The binder covered a patch of CutA, a divalent-cation tolerance protein from Thermomonosporaceae, where strands and neighbouring loops present hydrophobic side chains among many acidic ones. All structures and binding outcomes described here were computed, not measured.

Target sequence: MTDYLQVSTTVDSRDAGMALIRSAVEARLAASGQVFGPAGSVFRHLDELGTGEEWQVFLRTTSDRYSELEKHLVDEHPWDNPEVTYTVIDGGSARYLEWLRRETTS

The starting minibinder, which was the first working design: SKSLLSKEMAEEFKQGLIKYAKAEETKAAWRTADDVYNLVKKLGVGAKVEKKGDEFIWIIELLSGEIRRFSSLTEAAEFLKKLSQ

The two are predicted to dock like this:
Amino acid sequence: MTDYLQVSTTVDSRDAGMALIRSAVEARLAASGQVFGPAGSVFRHLDELGTGEEWQVFLRTTSDRYSELEKHLVDEHPWDNPEVTYTVIDGGSARYLEWLRRETTS
Amino acid sequence: SKSLLSKEMAEEFKQGLIKYAKAEETKAAWRTADDVYNLVKKLGVGAKVEKKGDEFIWIIELLSGEIRRFSSLTEAAEFLKKLSQ
């Protein structure tokens, strides 16, 4: 059985997020995506507690496409070791999930 | 010596990266700075930062004696990544 996934990554601008989503959707690696931000972030880099802005990217896909989507996102990302994670969509309306599967079938 | 990067030089360079990242106020700038610092340490290249006015100039000295200057930390990062491959 194929799982439906919400995939998350972050980028440094709205335009970078939109470009990443566009390339993933065009390749049918994702059915859709959204950019949300700016978001405030706190983290540690250079042994320093840092702050900054980032944009959250959400993508929707199927487990069958995830490995290729992950590679696409990592390859396109300017950082070494970018944030790429997913959660499983345990349920949704049948017509929406059917559309999601159709749009991620190559 | 196999490394041009003294402990004192590395710390000064790190502080320059931190100053840059704080001024940019983006997570991307911090991530790039972290990447550059780790690459400089791994490669053992000479590394300095100079401020000319409000601009940061990143200076990398190779073991060959070649000196590269970058006005963009992103460009310096790309150079170091290629050098490490």

## Candidate 1: D34E

D34E left the binder's predicted binding about the same and was not kept. In binder helix 2, both aspartate and glutamate hydrogen-bonded to target His45 and rested against it and Leu46. The longer glutamate also bonded to the Leu46 backbone, but binder Trp30 lost contact with that leucine.

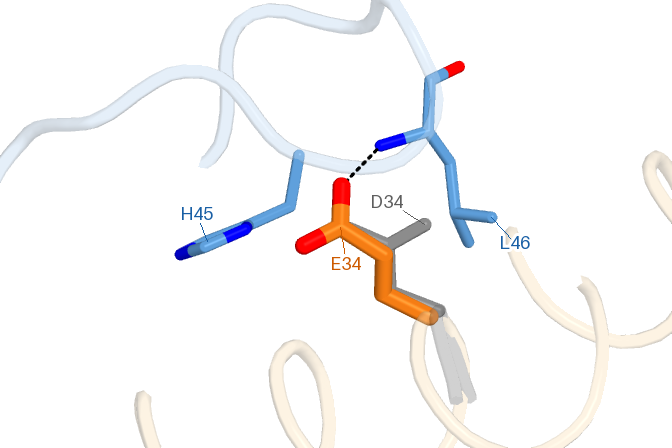
D34E beside target His45 and Leu46, with the old side chain gray, the new one orange and target residues blue. Each close-up shows one of several predicted models, with close polar atoms joined by dashes; the text counts only contacts that most of the models share.

## Candidate 2: W30Y

W30Y seemed to hurt predicted binding severely. Binder Trp30, in helix 2, had lain against target Phe43, His45, Leu46, Glu48 and Gly50 and hydrogen-bonded to the Thr51 backbone. The tyrosine variant could not be placed reliably, suggesting that a smaller aromatic ring could not replace the indole.

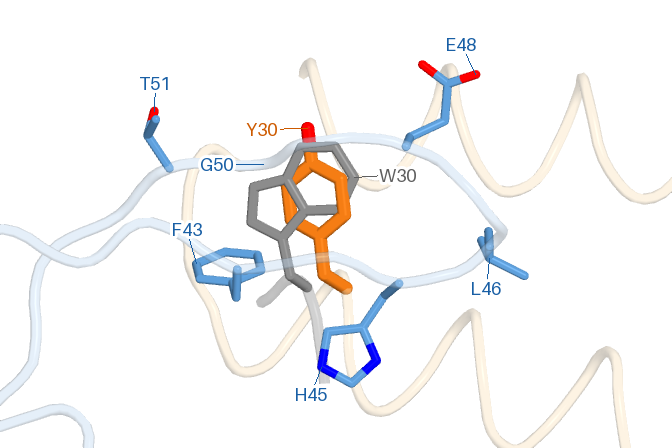
W30Y with target Phe43, His45, Leu46, Glu48, Gly50 and Thr51.

## Candidate 3: W30S

With W30S, predicted binding deteriorated sharply, and no dependable complex emerged. Serine probably offered neither tryptophan's broad surface nor its reach to the target backbone.

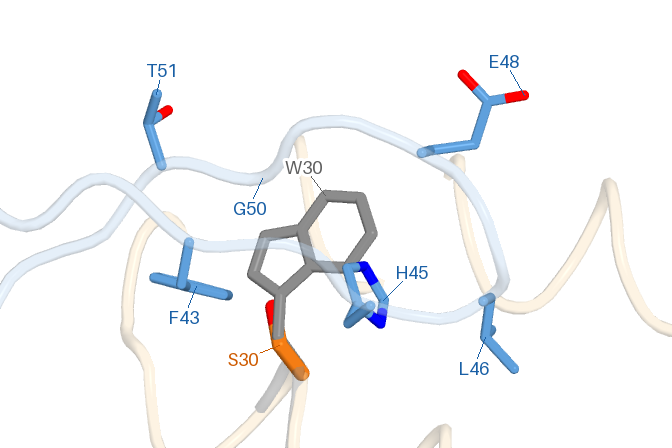
W30S with target Phe43, His45, Leu46, Glu48, Gly50 and Thr51.

## Candidate 4: K27N

Given K27N, the complex was expected to be less stable. Binder Lys27, early in helix 2, had formed salt bridges with target Glu54 and Glu83. Asparagine still touched target Phe43 and hydrogen-bonded to Ser41 and Glu54, but the bridges vanished, along with backbone bonds to target Glu53 and Thr51. Neutral hydrogen bonds apparently could not replace a positive charge.

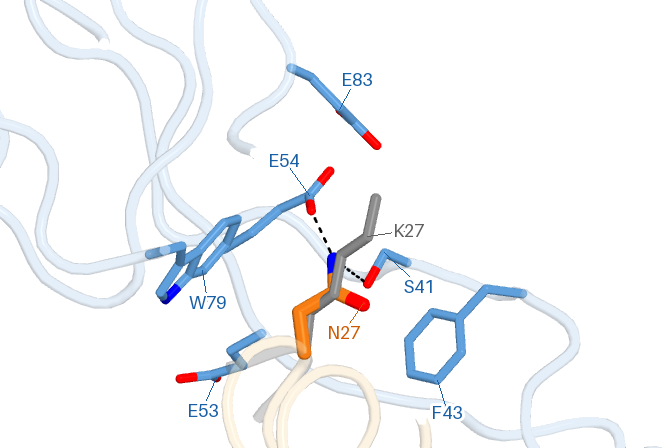
K27N with target Ser41, Phe43, Glu53, Glu54, Trp79 and Glu83.

## Candidate 5: K27E and A28G

Together, K27E and A28G made the binder a poorer predicted partner. Binder Glu27 hydrogen-bonded to target His45 but lost the salt bridges and brought negative charge near target Glu54. Binder Gly28 only grazed target Asp12 and Trp79, against which alanine had rested. Charge reversal was a plausible cause, although this pair could not establish it.

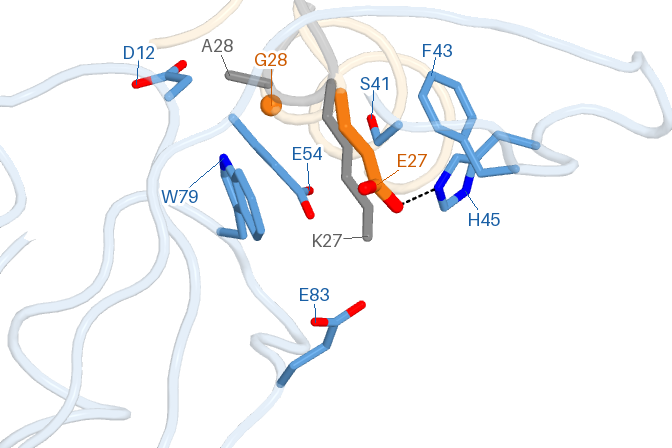
K27E and A28G with target Asp12, Phe43, His45, Glu54, Trp79 and Glu83.

## Candidate 6: K14N and K22T

K14N with K22T appeared to harm modelled binding greatly, leaving the binder's position uncertain. In binder helix 1, Lys14 had contacted target Leu46 and paired with Asp47, while Lys22 had paired with target Glu48. Both replacements were shorter and uncharged, and their separate effects remained unknown.

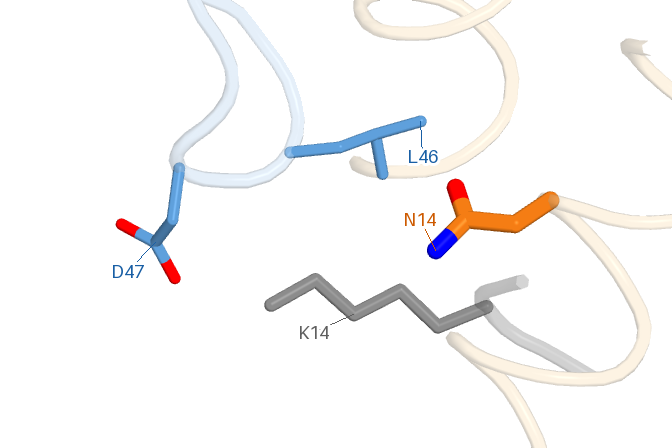
K14N, laid onto the earlier design's pose, with target Leu46 and Asp47.

## Candidate 7: I18V and W30H

Predicted binding fell steeply with I18V and W30H, and no trustworthy pose was found. Valine shortened binder Ile18, which had met target Leu46 and Glu48 from helix 1, while histidine shrank the ring at binder position 30. The earlier tryptophan replacements suggested that W30H could suffice, but neither mutation was isolated.

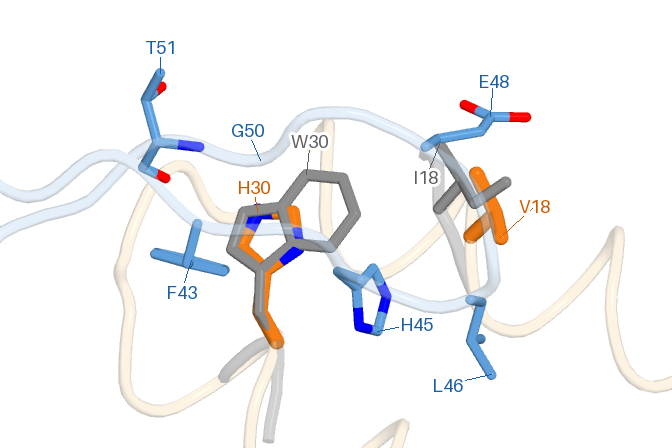
W30H and I18V with target Phe43, His45, Leu46, Glu48, Gly50 and Thr51.

## Candidate 8: L17F and Y37D

Once the binder acquired L17F and Y37D, the complex was predicted to be far less stable and had no reliable arrangement. Binder Leu17 in helix 1 had only brushed target Leu46, whereas Tyr37 in helix 2 had leaned on it. Crowding by phenylalanine or a charge beside that leucine could have been responsible.

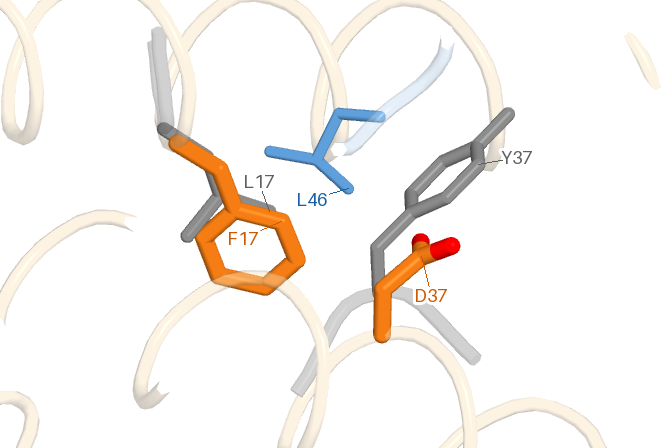
Y37D and L17F with target Leu46.

## Candidate 9: I18T

I18T made the binder grip the target less well in the prediction. The smaller, more polar threonine scarcely reached target Leu46 and Glu48, suggesting that isoleucine's hydrophobic bulk mattered.

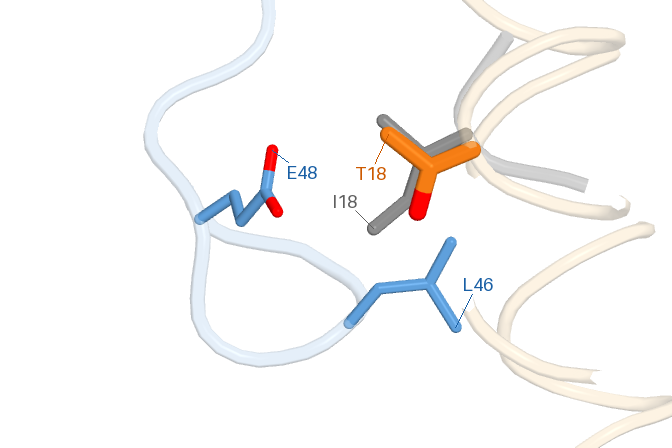
I18T with target Leu46 and Glu48.

## Candidate 10: T26S

T26S seemed not to matter for predicted binding and was set aside. Either side chain in this binder loop merely skimmed target Gly52 and Glu53. The salt bridge from binder Lys27 to target Glu83 disappeared without evident cost.

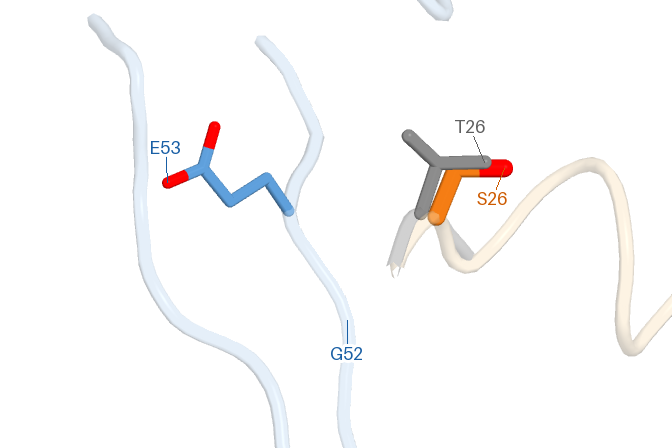
T26S with target Gly52 and Glu53.

## Candidate 11: E25K and D34E

With E25K and D34E, predicted binding improved, and both entered the working design. Binder Lys25, in the loop, kept the backbone hydrogen bond to target Glu53. Binder Glu34 behaved as before, while binder Asp35 gained contact with target Asp80, including a bond to its backbone.

Since D34E alone had been neutral, the benefit probably came from E25K or the combination. Lysine formed no new salt bridge, but may have eased repulsion from the acidic surface.

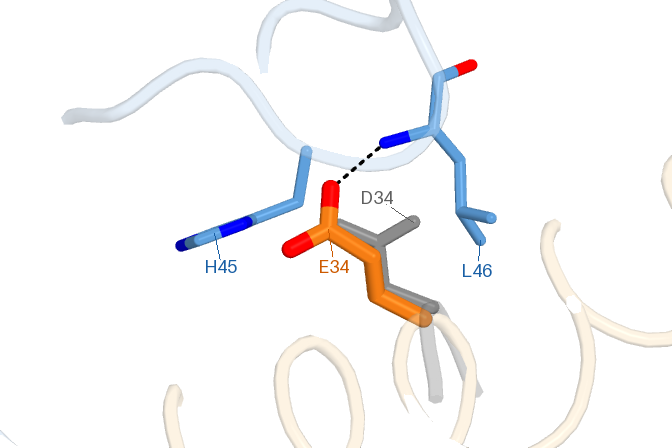
D34E with target His45 and Leu46.

## Candidate 12: A21G

A21G was expected to destabilize the complex. Neither residue at this position in binder helix 1 touched the target consistently, although binder Asp35 lost its packing against target Asp80. The contacts explained little; glycine may have loosened the helix.

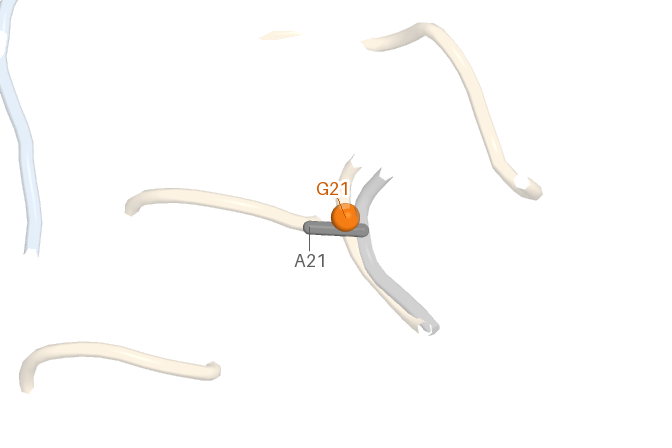
A21G, with no target residue close enough to be drawn.

## Candidate 13: Y37M

Y37M made the binder no better or worse in the prediction, so tyrosine stayed. Methionine also nestled against target Leu46, implying that hydrophobic contact was sufficient without an aromatic ring.

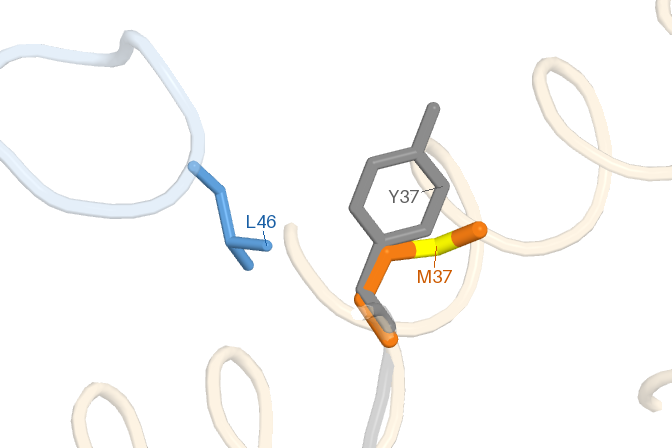
Y37M with target Leu46.

## Candidate 14: A28G

A28G appeared to help predicted binding and joined the working design. Removing the methyl group in binder helix 2 left only faint contact with target Asp12 and Trp79, which did not itself explain the gain. Glycine may have allowed a closer backbone approach. The result also pointed to K27E as the liability in candidate 5, although the background had since changed.

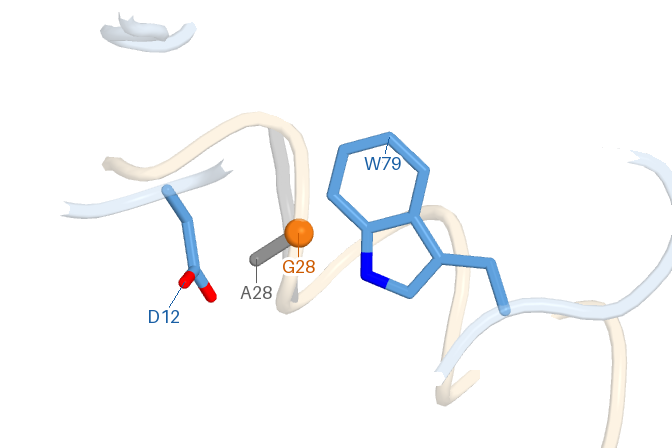
A28G with target Asp12 and Trp79.

## Candidate 15: R31Q

Computed binding deteriorated with R31Q. Binder Arg31, in helix 2, had lain against target His45 and Trp79 and hydrogen-bonded to the Asn81 backbone. Glutamine kept the packing but bonded to His45 instead. Arginine's length and charge probably suited the target's acidic loop better.

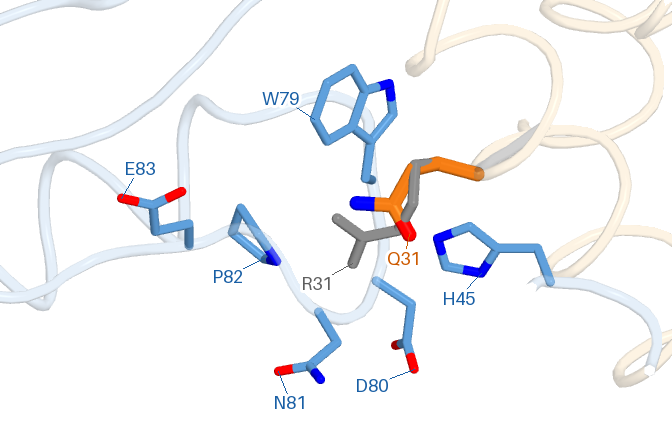
R31Q with target His45, Trp79, Asp80, Asn81, Pro82 and Glu83.

## Candidate 16: A77H

With A77H, the complex was predicted to be more stable, and the mutation was kept. Alanine in binder helix 3 had made no lasting target contact, whereas histidine hydrogen-bonded to target Asp80. Salt bridges also appeared from binder Lys81 to target Asp80 and from binder Arg31 to target Glu83. Recruiting this helix plausibly secured the acidic loop.

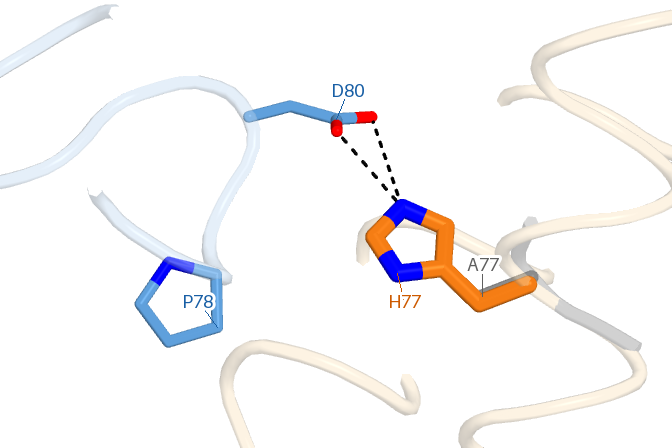
A77H with target Pro78 and Asp80.

## What the target wanted

The best design carried E25K, A28G, D34E and A77H. Its predicted binding was far better than that of the start, and its interface was modelled with confidence, including a backbone hydrogen bond from binder Gly28 to target Asp12.

Final sequence: SKSLLSKEMAEEFKQGLIKYAKAEKTKGAWRTAEDVYNLVKKLGVGAKVEKKGDEFIWIIELLSGEIRRFSSLTEAHEFLKKLSQ

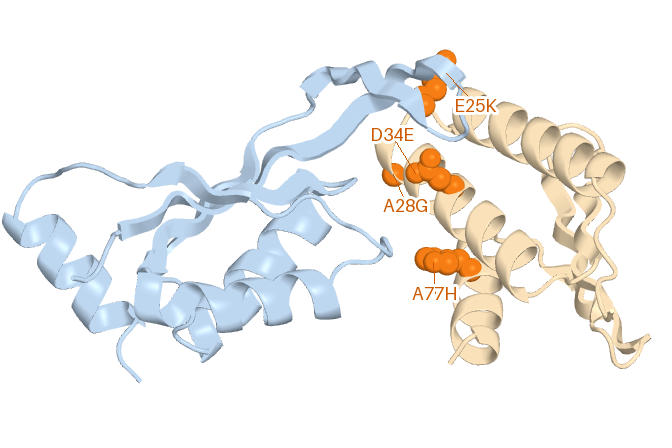
The final complex, with the target pale blue, the binder pale orange and side chains that differ from the start as orange spheres.

The predictions favored tryptophan at binder position 30, spanning the target from Phe43 to Thr51, and hydrophobic cover for target Leu46 from binder Ile18 and from tyrosine or methionine at 37. Binder position 34 met target His45 with either acidic residue, and glycine suited position 28.

Around this centre, the predictions favored positive charges and hydrogen-bond donors facing the target's acids. Binder Lys27 and Arg31 served target Glu54 and Glu83, and binder His77, joined by Lys81, served target Asp80. Binder Lys14, Lys22 and Lys25 fitted the pattern, though none was tested alone. The changes to avoid were shrinking binder Trp30, making Ile18 smaller and polar, removing the positive charge at 27 or 31, and placing glycine at 21.